Engineer: The target is a DUF3013 domain-containing protein from Ligilactobacillus.

Target sequence: MAKENLLTYLQAGLAKLDFDGDLDLSWQKTERTFTLELTFYAQNLAGQEIIDASGVDSDQEIISFVDAILLYDEQKPAEFDTADYLACLPFAGKAGWTKQQAAGFLAYLQEVVDNGQADLLDFLNEESETIFELKFDEEQLAKWVAKQNLSGNLAYPKF

Starting minibinder: MSEEERRKKKIRETIQQALDYLAKDPELYEKFPPSMKAYYEAYKEAEARGEIYDKPDLSYYEAFLAEVLEFIRKNIGKYLVKVN

A model of the two together, with the target as the first chain:
């Protein structure tokens, strides 16, 4: 029997997302963080020269793009560089998130991956598109959260 | 056109398109180092006259692309850049 907490709720919701790439949720117990890694794939049919954020220049037939969302304990702020993440979202220590917050996050994430995949394909297929980046809008996230009619809390998991 | 000139043109166009993208955000534009701001302003002035703003050396453009990519990394985060 799986216990319902922030981690297990998110894992179950991520498994239901309609996304052809990879989603990997990991828990850093010492840091009291979760990292959601998103990997997008697309074919580079034109064999275009692509440079990533690490400076790697490639014309590989399959392009991958990796980004991450950090969930952090607002009561134990960790040192992190926001440039490393698409977004950094707080949770309320041991209380975690509300179900409304988690459900809203998962609903918004579907939009994020849909838009990201479409934008990556446009980037690869349109000559005028020079830079690709994922977009994550915390105001839009808040709108999705507000739409959720759910009560209750998803506590931070016990180690 | 020589291979070197073709490569220089590709990198020049990549830089100019990247700078156009970045300058759409006034907060990013205010963060441009003097070299990037000077290039951008000269490039846009030449464009307004219907002229191509160009430099003689491929090595200039290779070094400047590295500078632009470093700016992107520090101020935007994860990205892909296409060199056409």
């Amino acid at each position: 029997m799986a216990k319902e907490n922030l981690l297990t709720y998110l894992q179950a919701g991520l498994a239901k997302l309609d996304f052809d790439g990879d989603l990997d949720l990991s828990w850093q117990k010492t840091e009291r963080t979760f990292t959601l890694e998103l990997t997008f794939y697309a074919q580079n049919l034109a064999g275009q020269e692509i440079i990533d954020a690490s400076g790697v220049d490639s014309d590989q037939e399959i392009i991958s793009f990796v980004d991450a969302i950090l969930l952090y304990d607002e009561q134990k702020p960790a040192e992190f560089d926001t440039a490393d993440y698409l977004a950094c979202l707080p949770f309320a220590g041991k209380a975690g998130w509300t179900k409304q917050q988690a459900a809203g996050f998962l609903a918004y994430l579907q939009e994020v991956v849909d838009n990201g995949q479409a934008d990556l394909l446009d980037f690869l297929n349109e000559e005028s598109e020079t830079i690709f980046e994922l977009k994550f809008d915390e105001e839009q996230l808040a709108k999705w959260v507000a739409k959720q009619n759910l009560s209750g809390n998803l506590a931070y998991p016990k180690f | 056109m020589s291979e070197e000139e073709r490569r220089k043109k590709k990198i020049r166009e990549t830089i100019q398109q990247a700078l156009d993208y970045l300058a759409k955000d006034p907060e990013l534009y205010e963060k441009f180092p003097p070299s990037m701001k000077a290039y951008y302003e000269a490039y846009k002035e030449a464009e307004a006259r219907g002229e191509i703003y160009d430099k003689p050396d491929l090595s200039y453009y290779e070094a400047f692309l590295a500078e632009v990519l470093e700016f992107i990394r520090k101020n935007i985060g994860k990205y892909l850049v296409k060199v056409n």

Analyst: All structures and binding effects here are predicted by computation, and none is measured in a laboratory.

Engineer: What does Lys82Asn do in the binder's strand?

Analyst: It ranks worse than the starting design. Lysine lies against target Gln48, Ile50 and Phe123 and hydrogen-bonds to the backbone of Phe123, Glu126, Glu129 and Thr130. Asparagine may be too short to do the same, but its pose is too uncertain to tell.

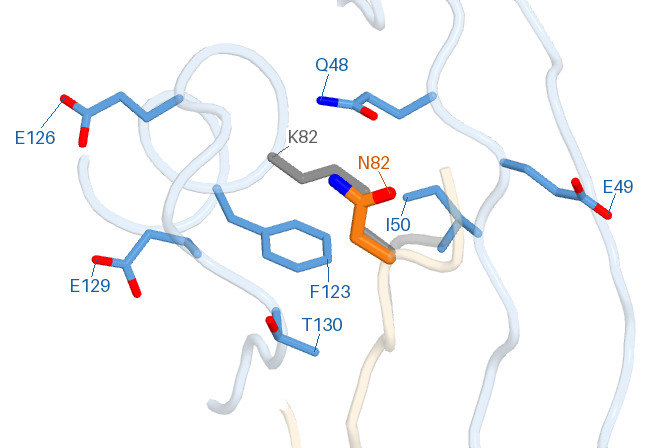
Lys82Asn near target Gln48, Phe123 and Glu126, with the old side chain gray, the new one orange and target residues blue. The close-ups each come from a single predicted structure, whose polar contacts are dashed; some don't hold up in repeat predictions, and the text doesn't count them.

Engineer: And Lys82Ile?

Analyst: It ranks about level, so lysine stays. Again the pose is unreliable. Isoleucine has no side-chain donor, so lysine's hydrogen bonds alone cannot explain these two outcomes.

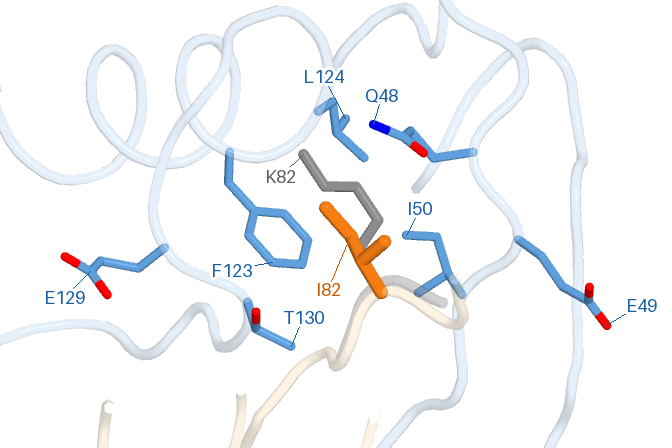
Lys82Ile beside target Ile50, Phe123 and Leu124.

Engineer: What about Leu80Phe, in the same strand?

Analyst: The score is essentially unchanged, and leucine stays. Both residues nestle against target Ile50, Asp52, Phe65, Phe123 and Phe132, with a backbone bond to Phe132. The ring also reaches Ile63, Ser64 and Leu120, but leucine apparently fills this largely hydrophobic site well enough.

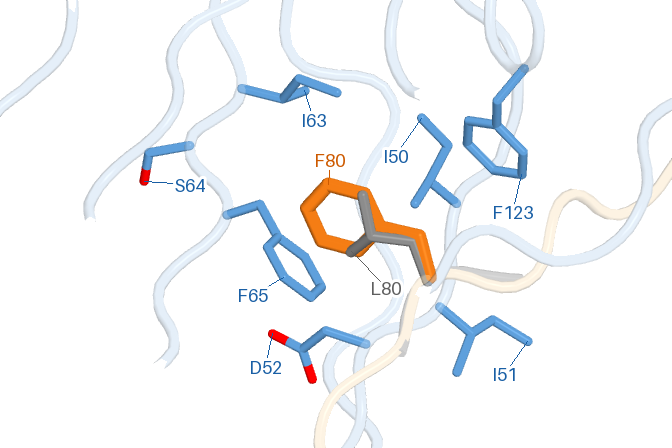
Leu80Phe among target Ile50, Ile63, Phe65 and Phe123.

Engineer: How does Tyr79Gln fare, in the loop before the strand?

Analyst: It is inferior by the score. Tyrosine rests on target Asp52 and Ala53 and bonds to Ala53 backbone to backbone. Glutamine yields no dependable pose, leaving the cause open.

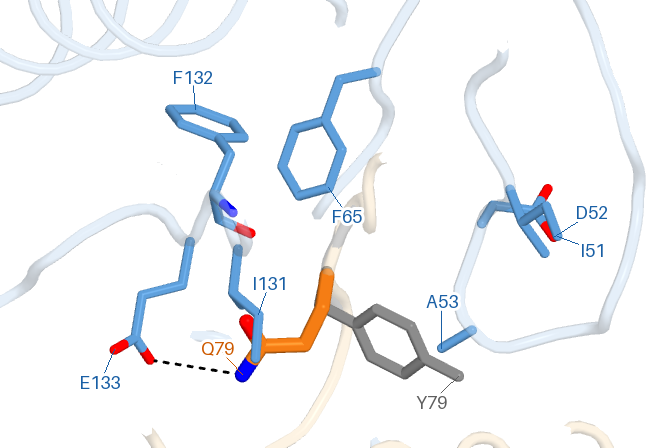
Tyr79Gln near target Asp52 and Ala53.

Engineer: And Tyr79Thr?

Analyst: That ranks far better and becomes the incumbent. Threonine keeps the backbone bond to target Ala53 and trades tyrosine's packing for contact with Ile131. Its branched side chain favors an extended backbone, which may help beside the strand.

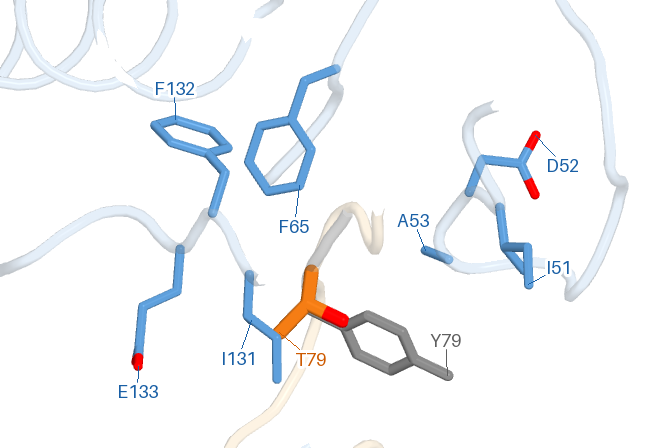
Tyr79Thr with target Asp52, Ala53 and Ile131.

Engineer: What happens with Gly77Phe in that loop?

Analyst: It is predicted to destabilize the complex greatly. Glycine only grazes target Ala83, and the phenylalanine variant cannot be placed reliably. The loop may need glycine's small size or backbone freedom.

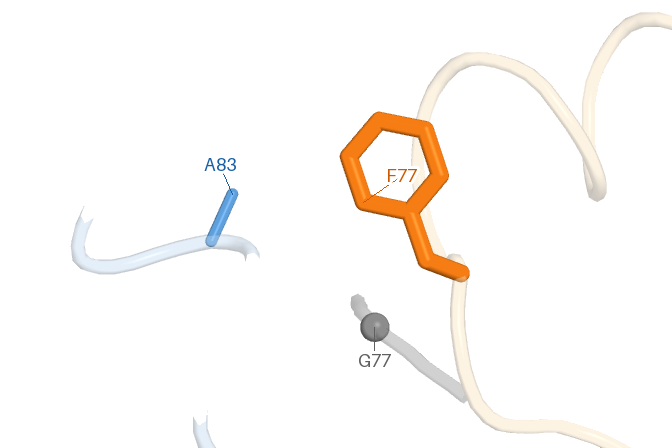
Gly77Phe near target Ala83.

Engineer: What does Val81Phe do within the strand?

Analyst: It ranks far worse. The backbone bond to target Ile51 survives and the ring reaches Ile131. Binder Lys10 gains a salt bridge to target Asp57 and binder Thr14 meets target Ile51, while binder Arg7 loses its bridges to target Glu49 and Asp57. The bulky ring plausibly shifts how the first helix sits.

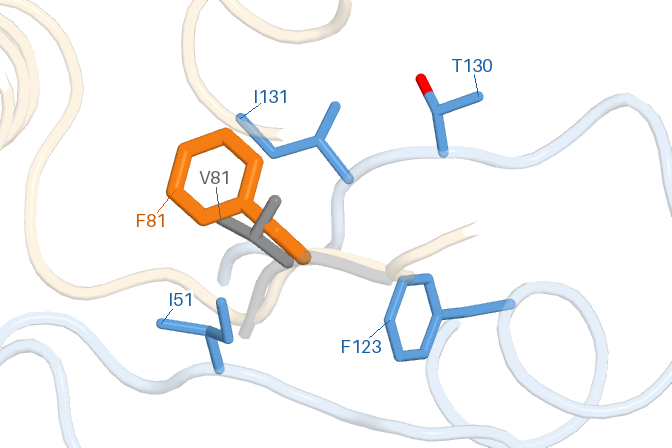
Val81Phe with target Ile51 and Ile131.

Engineer: And Lys10Leu, in the first helix?

Analyst: By the score, it is inferior. Lysine forms a salt bridge with target Glu49, whereas leucine finds no lasting partner. The lost charge pairing is the likely cost.

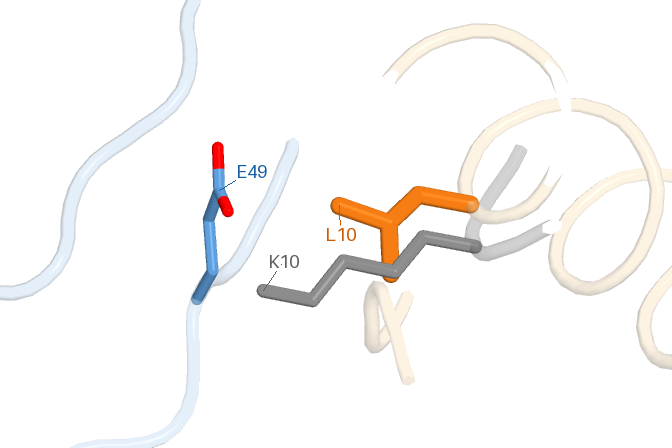
Lys10Leu near target Glu49.

Engineer: What about Val83Phe, just past the strand?

Analyst: It is predicted to stabilize the complex and is carried forward. Like valine, phenylalanine bonds to the backbone of target Glu49 and touches Glu49 and Ile51, perhaps covering them more fully. Binder Val81 gains contact with target Ile131, and binder Lys82 with target Glu129. Binder Arg7's salt bridges disappear here too, so they seem dispensable.

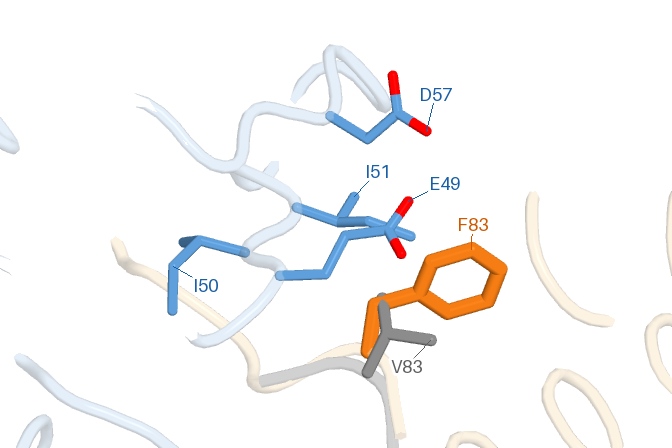
Val83Phe beside target Glu49 and Ile51.

Engineer: How do Gln17Asn, Ile72Met and Thr79Phe do together?

Analyst: The design is superior by the score and becomes the incumbent. In the first helix, Asn17 keeps glutamine's contact with target Thr130. In the fourth, flexible Met72 settles against target Ile131, which isoleucine only skimmed. Phe79 leaves target Ile131 for packing and a backbone bond with Ala53. Methionine may take over threonine's role, but no single change can be credited.

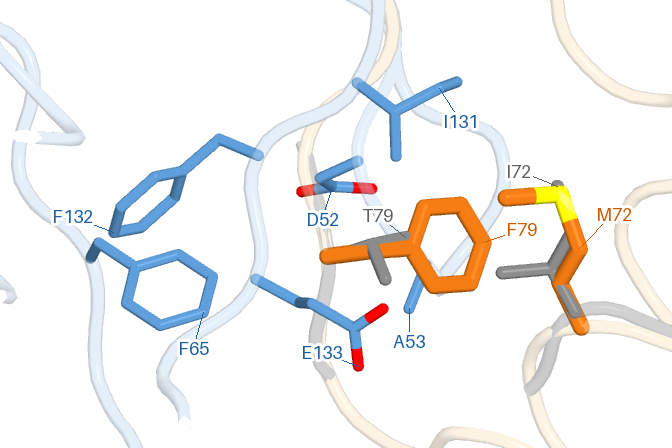
Thr79Phe and Ile72Met with target Ala53 and Ile131.

Engineer: What about Asn17Thr, Lys78Tyr and Phe83Arg?

Analyst: Together they rank far worse. Thr17 still touches target Thr130. In the loop, Tyr78 keeps lysine's contacts with target Phe65 and Asp67 and adds Asp84, while Arg83 adds a salt bridge to target Asp57. Binder Arg73 gains bonds to target Ala83 and Asp84, and binder Ile76 leaves target Glu133. These mostly added contacts do not explain the drop.

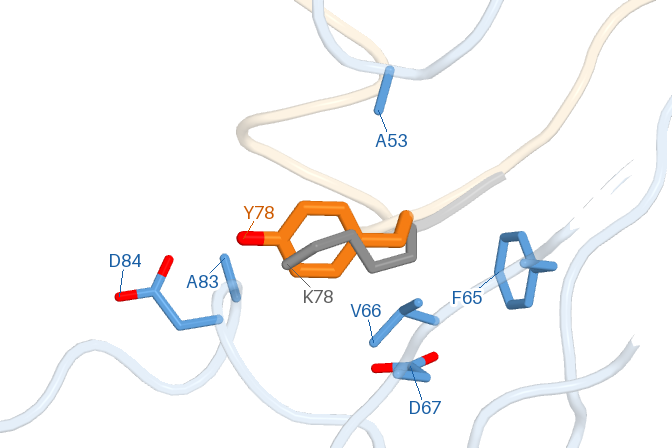
Lys78Tyr near target Phe65, Asp67 and Asp84.

Engineer: And Gly77Ile?

Analyst: It is far inferior by the score. Isoleucine presses on target Ala83, and some first-helix contacts appear, but binder Val81 loses target Ile131 and binder Lys82 loses its packing against target Glu129 and Thr130. Given phenylalanine's result, bulk here probably distorts the loop leading into the strand.

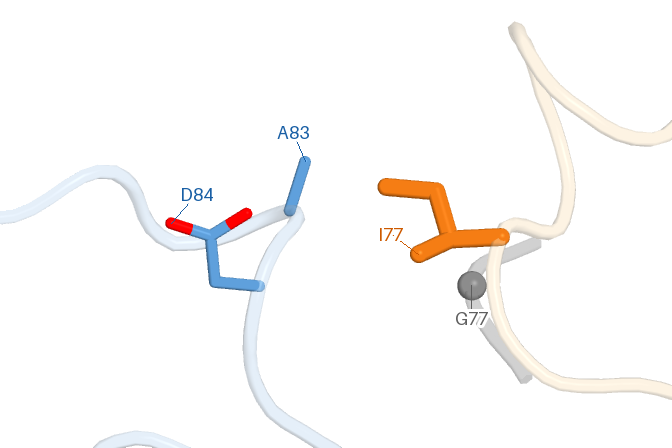
Gly77Ile beside target Ala83 and Asp84.

Engineer: What comes of Tyr21Lys, Lys78Arg and Lys82Arg?

Analyst: A large destabilization is predicted. In the first helix, Lys21 still touches target Ile131 but lacks tyrosine's hydrogen bond to Glu133. Arg78 adds a bond to the backbone of target Val66, and Arg82 keeps lysine's backbone partners while adding a bond to target Gln48. Binder Phe79 loses its backbone bond to target Ala53. The individual effects cannot be separated.

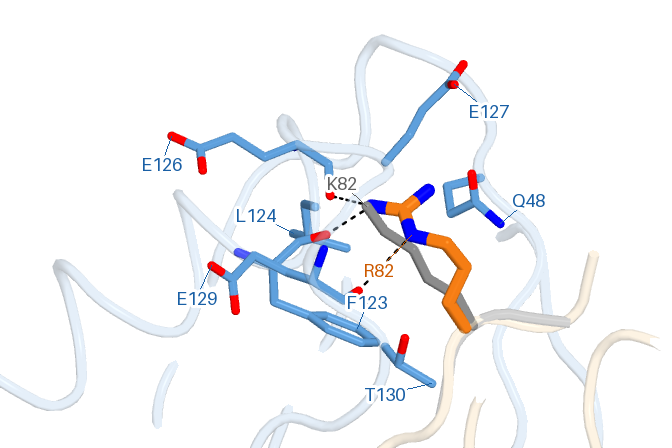
Lys82Arg among target Gln48, Phe123, Glu126 and Glu129.

Engineer: What does Tyr21Phe do alone?

Analyst: It ranks worse. The ring stays against target Ile131, but the hydrogen bond to Glu133 goes, as does binder Ile76's contact with that glutamate. Since only a hydroxyl is removed, that group appears to matter.

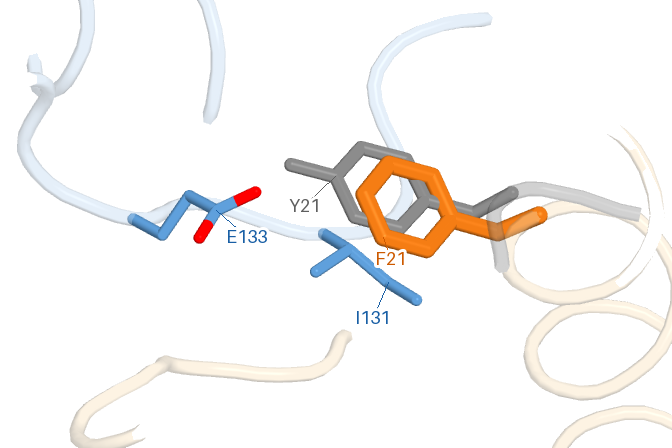
Tyr21Phe with target Ile131 and Glu133.

Engineer: And Tyr21Lys with Lys82Arg and Phe83Val?

Analyst: That design falls far below the incumbent in rank. Lys21 forms a salt bridge with target Glu129 but loses the bond to Glu133. Arg82 swaps a bond to target Phe123's backbone for one to Glu127's, and Val83 still touches target Glu49 and Ile51. Losing both the hydroxyl at 21 and the ring at 83 may contribute, as the single changes suggest.

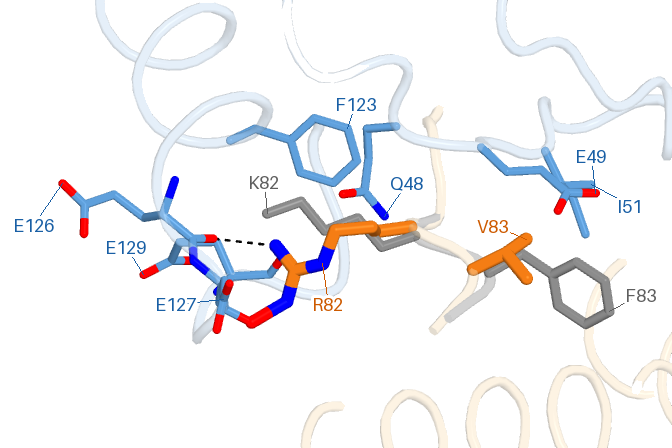
Lys82Arg and Phe83Val near target Gln48, Glu49, Ile51 and Phe123.

Engineer: How about Arg73Lys and Lys74Gly in the fourth helix, with Lys78His?

Analyst: The ranking is about the same, and the incumbent stays. Binder positions 73 and 74 only brush the target near Ala83, before and after. His78 retains contact with target Phe65 and Asp67 and adds a hydrogen bond to Asp67, with no net benefit for the set.

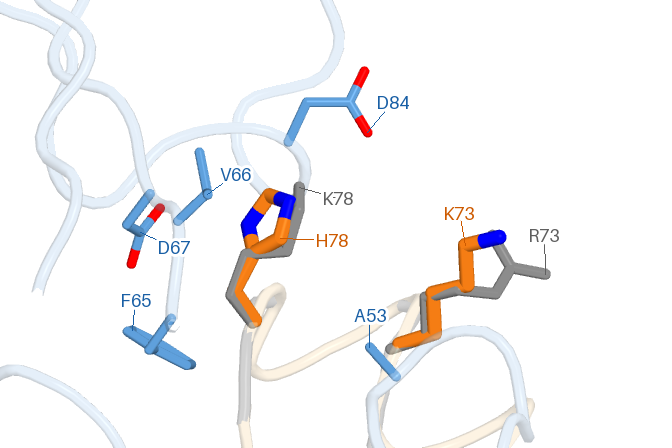
Lys78His and Arg73Lys near target Ala53, Phe65 and Asp67.

Engineer: What about Ala18Met and Tyr21Leu, with Leu65Glu in the fourth helix?

Analyst: They are predicted to destabilize the complex substantially. Binder position 18 moves from skimming target Ile131 to skimming Ile51, and Glu65 loses leucine's faint contact with target Ile51. Leu21 keeps target Ile131 but cannot bond to Glu133, and binder Met72 loses target Ile131. The helices seem to shift, though no one change can be blamed.

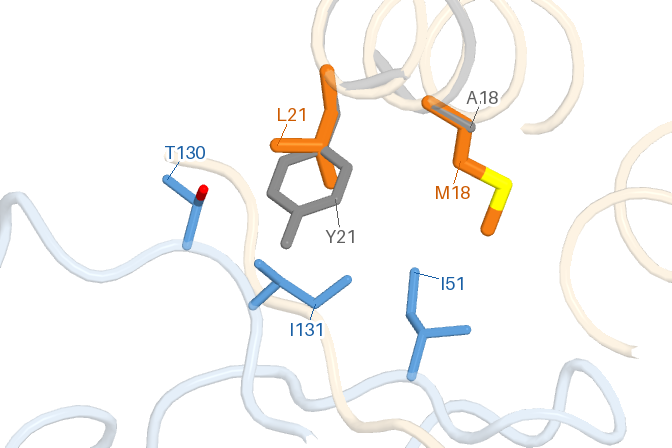
Tyr21Leu and Ala18Met near target Ile51, Thr130 and Ile131, with the old binder laid onto the new pose.

Engineer: And Leu69Ile, also in the fourth helix?

Analyst: It leaves the ranking much as it is and is not kept. Isoleucine sits more firmly against target Ile51, and binder Phe79 gains target Asp52. However, Phe79 loses its backbone bond to target Ala53 and binder Ile76 leaves target Glu133, so gains and losses may cancel.

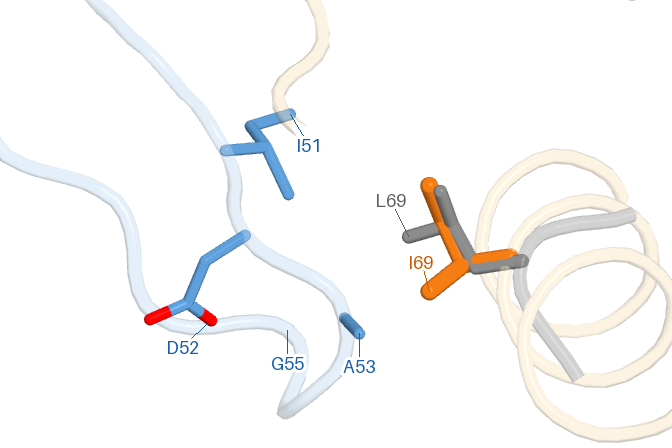
Leu69Ile near target Ile51 and Gly55.

Engineer: Which design is best overall?

Analyst: The one carrying Gln17Asn, Ile72Met, Tyr79Phe and Val83Phe. It ranks far better than the start, and its interface is predicted with confidence.

Final sequence: MSEEERRKKKIRETIQNALDYLAKDPELYEKFPPSMKAYYEAYKEAEARGEIYDKPDLSYYEAFLAEVLEFMRKNIGKFLVKFN

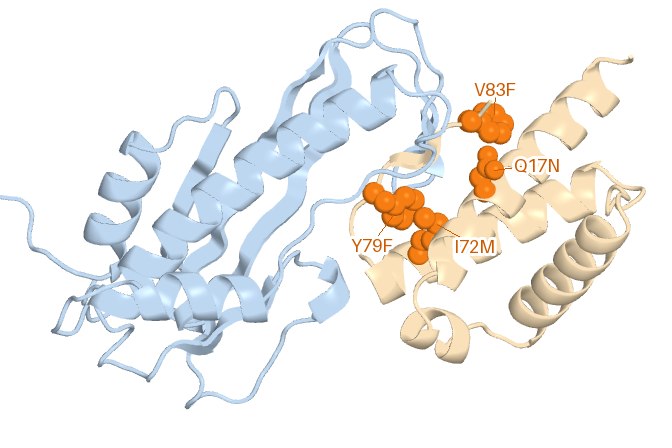
The final complex, with the target pale blue, the binder pale orange and side chains that differ from the start as orange spheres.

Engineer: What does this target want from a binder?

Analyst: The predictions favor an extended segment at binder positions 79 to 83, whose backbone pairs with target Ala53, Ile51 and Glu49 on one side and Phe132 and Thr130 on the other. Position 80 suits a hydrophobic residue, leucine or phenylalanine, and 81 suits compact valine. Lysine at 82 reaches the target backbone around Glu126, although isoleucine ranks similarly. Phenylalanine is favored at 83. At 79, threonine does well, as does phenylalanine alongside Met72 and Asn17.

From the first helix, the predictions favor a positive charge at 10 for target Glu49, and tyrosine at 21, with its ring on target Ile131 and its hydroxyl on Glu133. They disfavor removing that charge or hydroxyl, bulk at 77, phenylalanine at 81, glutamine at 79 and asparagine at 82. Extra contacts alone are no guarantee of better predicted binding.